Client: The target is a glutaredoxin domain-containing protein from Micrococcaceae: MTENPSLTVLPSPKTVVMYSKSQCVQCDAMKRAIAKTDVLVNELDATTAENRQLCIDLGYMQAPVTVVYQNGEITDSWSGFNPNKVNELKNDPLVVRVPTGGHELAA

The starting design is an 86-residue minibinder: GGNGNNVANRLFSKAEMRRLILSFIERVLKEAEAMSITSLRLKISNLRGNKAQSRDEGLPESVVRKLQYAEEQLEKVLARKEAAAQ

Co-folded model of the target and the binder:
Amino acid sequence: MTENPSLTVLPSPKTVVMYSKSQCVQCDAMKRAIAKTDVLVNELDATTAENRQLCIDLGYMQAPVTVVYQNGEITDSWSGFNPNKVNELKNDPLVVRVPTGGHELAA
Amino acid sequence: GGNGNNVANRLFSKAEMRRLILSFIERVLKEAEAMSITSLRLKISNLRGNKAQSRDEGLPESVVRKLQYAEEQLEKVLARKEAAAQ
């Protein structure tokens, strides 16, 4: 693999975090929609003290709360199941995807 | 039936919402003068979201008024910083 002699410019990846809880219809809907994509979504517990405060700080009171990070900054967020937002993630080439090889290596 | 759209989507009891919103208000008011213009705009948007959600969740009007007050104060700080940046 030959590297360019000039600076390699790579756009920063976007990482997706979904703050969810049990017994949550819209969380279940979001999980089902994500499962039909190759988007890597990191699920965290929305009910911890730290994550509850984060959701309030962002202005959301209902689960799930989905947050997109790039370069350590929040670039997008929403609450609930939003199929337009799922489609945006699917079509965004910078959004981190589930590694195909990673799952196979567990065997 | 009607159980599919349950209130369990909520992250907070009303008491938790009140406490966490008041904590958020206190922090943004305390830090407002140190925030950048970009941060102020984001926090104002967050305050508006909390205000709308507080009404939807039926929180006391005193909570809604405190959110409105914080929004107005941050808008004043934003206006001063925008004028100073000219």
């Amino acid at each position: 693999m030959t590297e360019n002699p000039s600076l390699t410019v790579l756009p920063s990846p976007k990482t997706v975090v979904m703050y969810s809880k049990s017994q949550c219809v819209q969380c279940d809907a979001m999980k089902r929609a994500i499962a039909k994509t190759d988007v890597l979504v990191n699920e965290l517990d929305a009910t911890t003290a730290e994550n509850r405060q984060l959701c309030i700080d962002l202005g959301y009171m209902q689960a799930p709360v989905t947050v997109v990070y790039q370069n350590g900054e929040i670039t997008d967020s929403w609450s609930g199941f939003n199929p337009n937002k799922v489609n945006e993630l699917k079509n965004d080439p910078l959004v981190v995807r589930v590694p195909t090889g990673g799952h196979e290596l567990a065997a | 039936g009607g159980n599919g759209n349950n209130v369990a989507n909520r992250l907070f009891s009303k008491a938790e919402m009140r406490r966490l919103i008041l904590s958020f208000i206190e922090r943004v008011l305390k830090e407002a003068e140190a925030m950048s213009i970009t941060s102020l705009r984001l926090k104002i948007s967050n305050l508006r979201g909390n205000k709308a959600q507080s009404r939807d969740e039926g929180l006391p009007e005193s909570v809604v008024r405190k959110l409105q007050y914080a929004e107005e104060q941050l808008e004043k700080v934003l206006a001063r910083k925008e004028a100073a940046a000219q």

Where do they meet?

Consultant: A binder loop runs past target K21, V25 and M61 to A63, while two binder helices gather around the target helix carrying R52, I56 and D57 and the loop after it. Every structure and binding outcome here comes from computation rather than measurement.

Client: In the binder's first helix, R27 forms a salt bridge with target D57. What does R27->E do?

Consultant: Predicted binding is essentially unchanged. E27 has no lasting contact with the target, which suggests the bridge contributes little here. The swap is not kept.

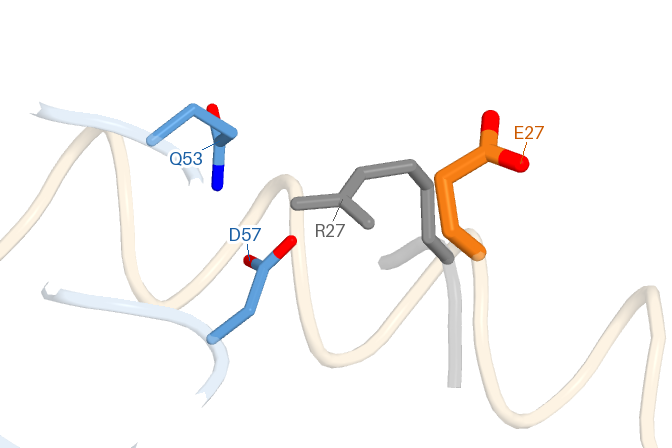
R27->E near target Q53 and D57, with the old side chain gray, the new one orange and target residues blue. Throughout, dashed lines are the polar contacts of just the one model drawn; the text follows the consensus of the predictions, so the two can differ.

Client: N50, in the second helix, hydrogen-bonds to the backbone of target I56. How about N50->H?

Consultant: That variant ranks lower and cannot be placed reliably on the target. A histidine ring may fit poorly where a small amide reaches the backbone.

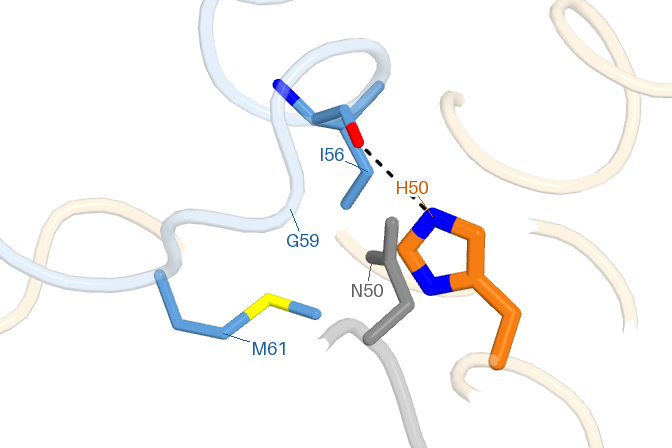
N50->H beside target I56, G59 and M61.

Client: What about E16->Y with L20->T? In the first helix, E16 forms a salt bridge with target R52, while L20 rests against target I56 and makes a backbone hydrogen bond to target Q53.

Consultant: Predicted binding is greatly reduced, with no dependable bound structure. Giving up a charge pair and some hydrophobic cover together may be too costly, but their shares cannot be separated.

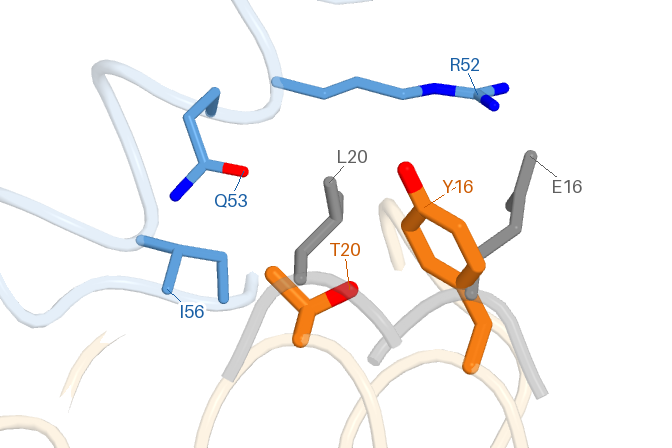
E16->Y and L20->T with target R52, Q53 and I56.

Client: Loop residue L11 nestles among target C55, M61, Q62 and A63, and its backbone hydrogen-bonds to target R52 and M61. Suppose L11->K is paired with N50->M, which replaces the amide bonded to target I56?

Consultant: The pair comes out far behind in the prediction, and its placement is uncertain. Lysine may put charge into a largely nonpolar hollow, and methionine cannot donate asparagine's hydrogen bond. Either could be responsible.

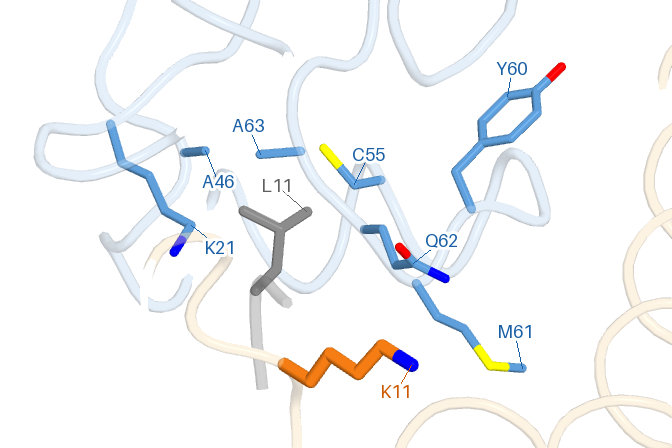
L11->K among target C55, M61, Q62 and A63.

Client: Next along the loop, F12 lies against target R52, I56 and M61. How does F12->V fare?

Consultant: It ranks about the same, so F12 stays. V12 touches only target I56, and binder N9 loses its hydrogen bond to the target V25 backbone. Meanwhile binder N46 gains contact with target G59 and hydrogen bonds to target Y60 and the L58 backbone, which may compensate.

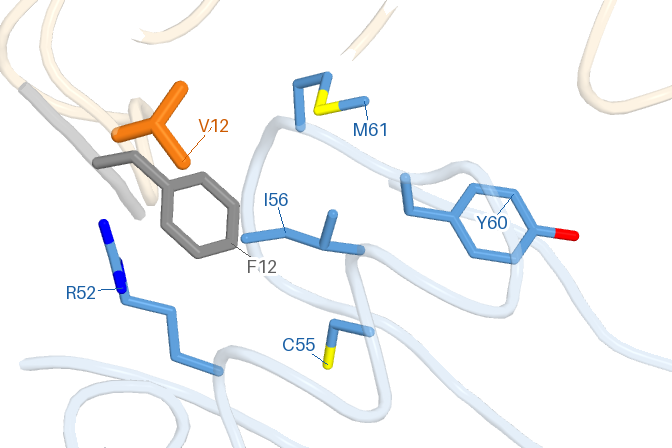
F12->V beside target R52, I56 and M61.

Client: And F12->I, replacing the same ring against target R52, I56 and M61?

Consultant: It is expected to reduce affinity sharply, and no trustworthy arrangement emerges. Valine also lacks the ring and branches near the backbone, so neither feature alone accounts for this. The contacts leave the difference unexplained.

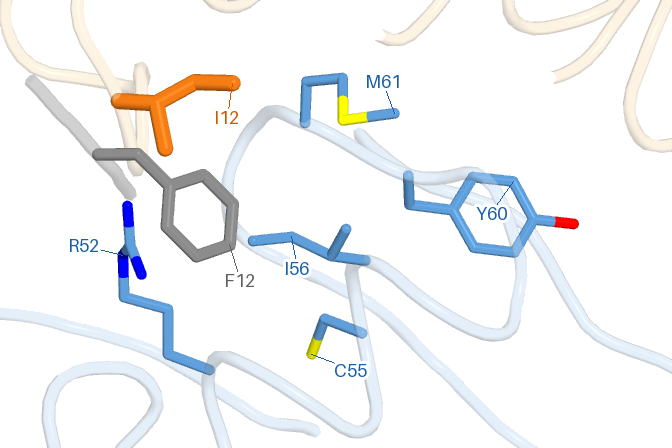
F12->I beside target R52, I56 and M61.

Client: Returning to binder N50 and its bond to the target I56 backbone, what does N50->K give?

Consultant: The variant ranks far lower, without a reliable placement. Lysine can donate hydrogen bonds, but so can histidine, which suggests that asparagine's compact shape matters here.

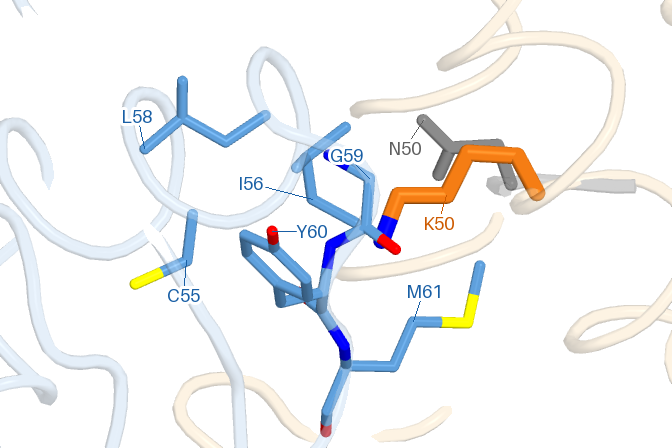
N50->K, overlaid on the earlier design's pose, with target I56, G59 and M61.

Client: What about L11->W with S23->W? L11 sits between target C55 and A63, while S23, in the first helix, only grazes target Q53.

Consultant: Predicted binding falls steeply, and the bound geometry is unclear. Tryptophan may be too bulky for leucine's space, although S23->W could also contribute.

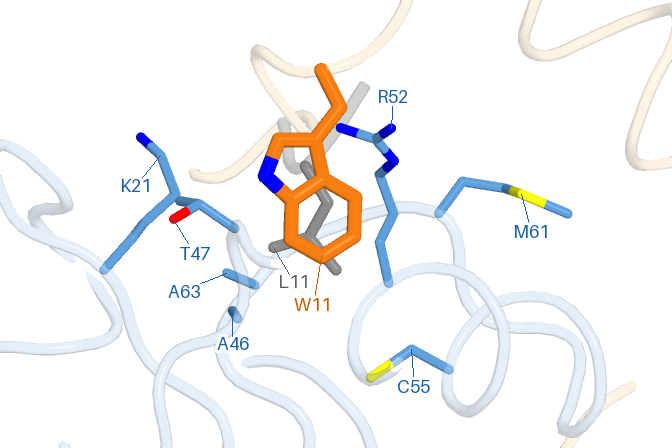
L11->W among target R52, C55, M61 and A63.

Client: Binder L20 covers target I56, with its backbone bonded to target Q53. What happens with L20->K alone?

Consultant: It comes out behind in the prediction, with no contacts firm enough to describe. A charged side chain is probably a poorer partner for the hydrocarbon of target I56.

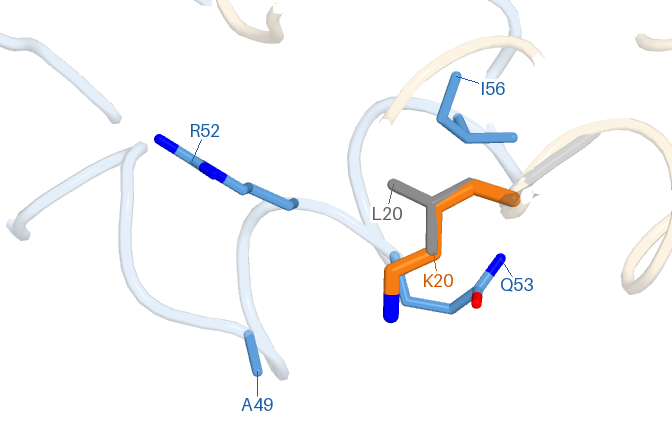
L20->K, overlaid on the earlier design's pose, near target R52, Q53 and I56.

Client: How about L11->E, where leucine meets target C55, M61, Q62 and A63?

Consultant: Predicted binding is reduced, and the binder's position is uncertain. Despite nearby target K21 and R52, shielding a carboxylate from water here likely costs more than it returns.

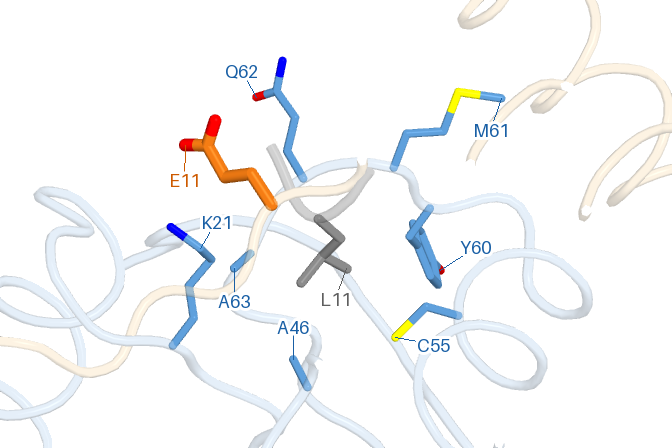
L11->E, overlaid on the earlier design's pose, with target K21, C55, M61 and A63.

Client: And L11->V, in that same hollow?

Consultant: It ranks far lower, with no convincing bound arrangement. Valine is nonpolar but shorter and branched nearer the backbone, so reach and shape seem to matter too. The starting sequence remains the best design so far.

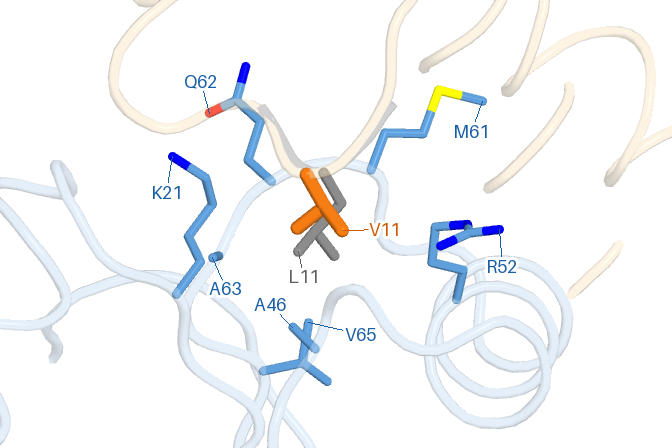
L11->V among target M61, Q62, A63 and V65.

Client: F24, in the first helix, leans on target D57. What does F24->M do?

Consultant: The swap is expected to reduce affinity. M24 still touches target D57, so the contacts offer no clear cause. Perhaps a flat, rigid ring covers this surface better than a flexible chain.

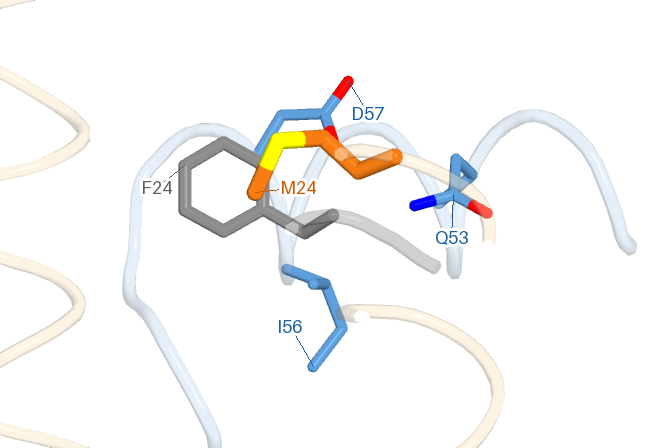
F24->M near target Q53, I56 and D57.

Client: Loop residue R10 just brushes target K21, M61 and Q62, and S39 in the second helix has no consistent target contact. What about R10->L with S39->K?

Consultant: Predicted binding is improved, and this becomes the best design so far. L10 settles against target Q62, while K39 has no stable partner on the target. Leucine may fit well along the glutamine's carbon chain, but neither swap appears alone, so the gain belongs to the pair.

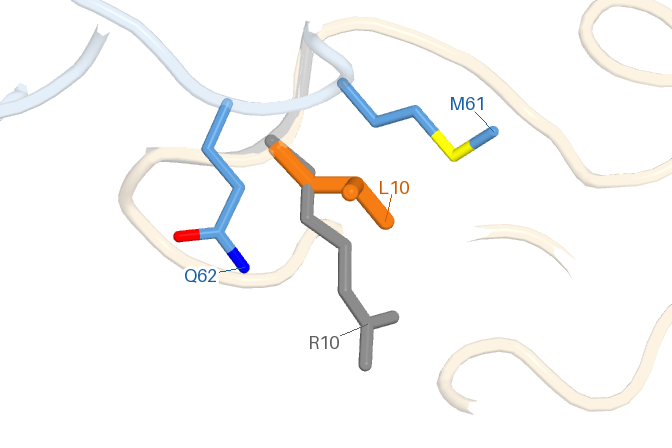
R10->L beside target M61 and Q62.

Client: The binder's own Q53, in the second helix, touches target M61. With that pair in place, how does Q53->L fare?

Consultant: It comes out far ahead in the prediction and is carried forward. L53 contacts both target M61 and Q62. Elsewhere, binder L20 gains target M61, binder F24 gains target G59, and binder R27 hydrogen-bonds to the target D57 backbone. Binder L11, L20 and I21 lose contact with target A46, R52 and I56, respectively. Replacing a polar amide with leucine probably gives target M61 a more complete hydrophobic enclosure.

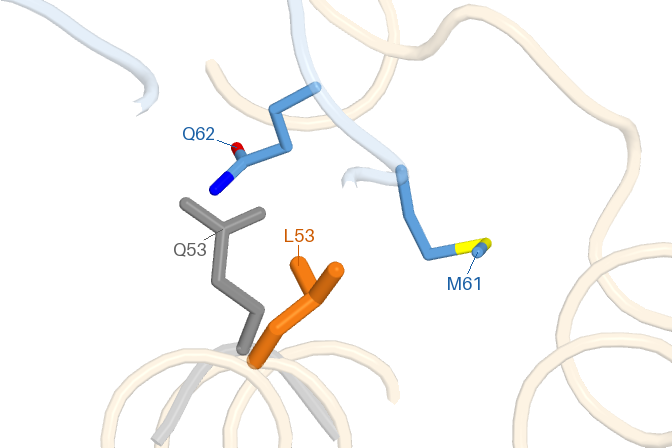
Binder Q53->L with target M61 and Q62, the old binder overlaid on the new pose.

Client: What about N9->Q with F12->Y? Loop residue N9 touches target Q26, hydrogen-bonds to the target V25 and Q26 backbones, and pairs backbone to backbone with target A63. F12 still lies against target R52, I56 and M61.

Consultant: This ranks far below the best design so far, and the binder shifts. Q9 keeps the A63 pairing, touches target C24 and Q26 and bonds to the Q26 side chain, but loses asparagine's bonds to the backbone. Y12 adds contact with target Y60 and hydrogen bonds to the target I56 and Y60 backbones.

Binder L11 regains target A46, and binder L20 picks up target R52 and Q53. However, binder L20 and I21 leave target M61, and binder F24 leaves target G59. Those losses may outweigh the new hydrogen bonds, though neither swap can be singled out.

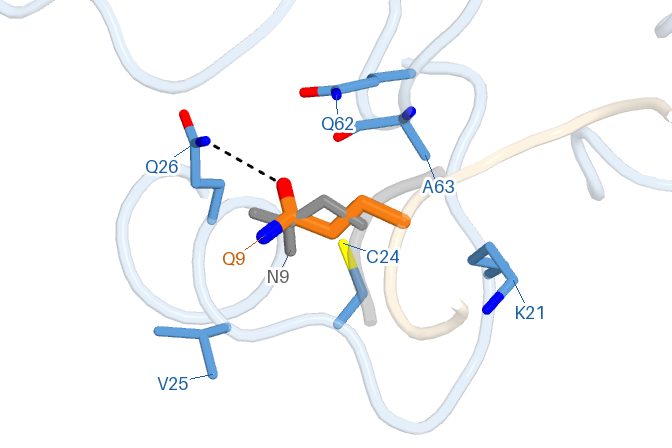
N9->Q near target C24, V25, Q26 and A63.

Client: L42, in the second helix, rests against D76 on a target strand. What does L42->I do?

Consultant: It is expected to enhance affinity and joins the best design so far. I42 still touches target D76, and binder N46 stops packing against target G59, so the contacts do not explain the gain. The different branching may subtly alter the fit.

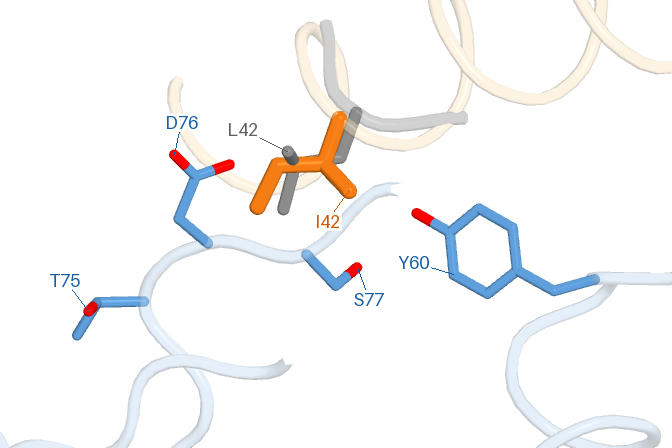
L42->I beside target Y60, T75, D76 and S77.

Client: Loop residue A8 hydrogen-bonds through its backbone to target K21. How about A8->G?

Consultant: Predicted binding is about unchanged, and A8 stays. Glycine makes the same backbone bond, so the methyl group appears dispensable.

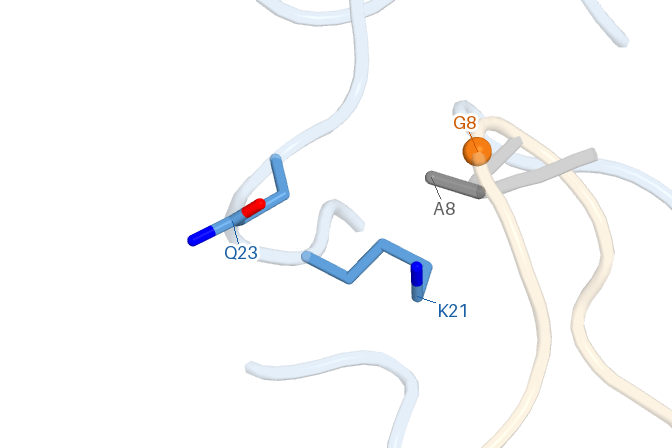
A8->G near target K21 and Q23.

Client: And L11->M, where leucine still contacts target C55, M61, Q62 and A63?

Consultant: It ranks roughly level with the best design so far and is not kept. M11 preserves those contacts and the backbone bonds to target R52 and M61, while binder T38 gains contact with target T75. Methionine plausibly matches leucine's nonpolar reach without excess bulk.

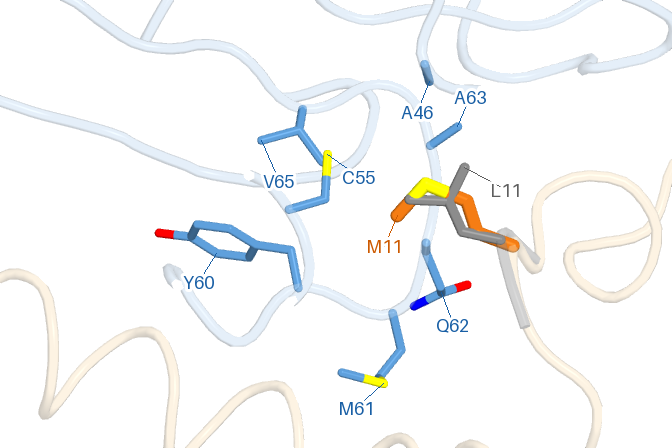
L11->M among target C55, M61, Q62 and A63.

Client: Which design is best overall?

Consultant: The one carrying R10->L, S39->K, L42->I and Q53->L, which ranks far above the start and has a confidently predicted interface: GGNGNNVANLLFSKAEMRRLILSFIERVLKEAEAMSITKLRIKISNLRGNKALSRDEGLPESVVRKLQYAEEQLEKVLARKEAAAQ

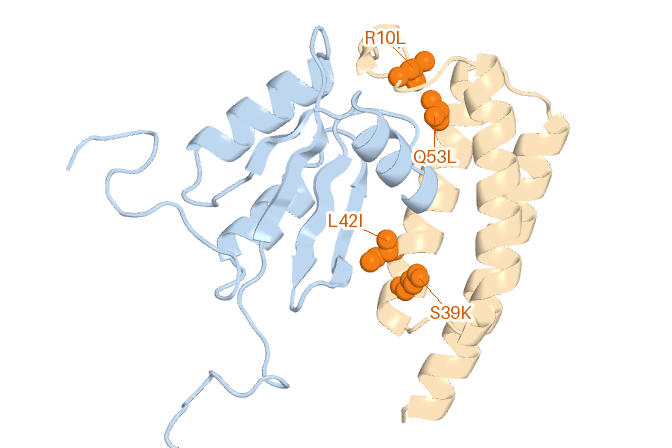
The whole final complex, with the target pale blue, the binder pale orange and side chains that differ from the start as orange spheres.

Client: What does this target want from a binder?

Consultant: The predictions favor a nonpolar enclosure around target M61, built from binder L11, F12, M17, L20, I21 and L53, with F12 and L20 also covering target I56. Leucine at binder position 53 gives the clearest single gain. Position 11 suits leucine or methionine, whereas glutamate and valine fall behind, as do the pairs containing lysine or tryptophan. Position 12 accepts phenylalanine or valine, but not isoleucine.

Around that core, they favor phenylalanine at binder position 24, isoleucine at 42, and L10 together with K39. Binder N9, N46 and N50 offer small amides to the target backbone, with the firmest evidence for keeping N50. Binder positions 8 and 27 look more forgiving, on one swap each. The predictions argue against charge at 11 or 20, larger residues at 50, and extra hydrogen bonds that come at the expense of packing around target M61.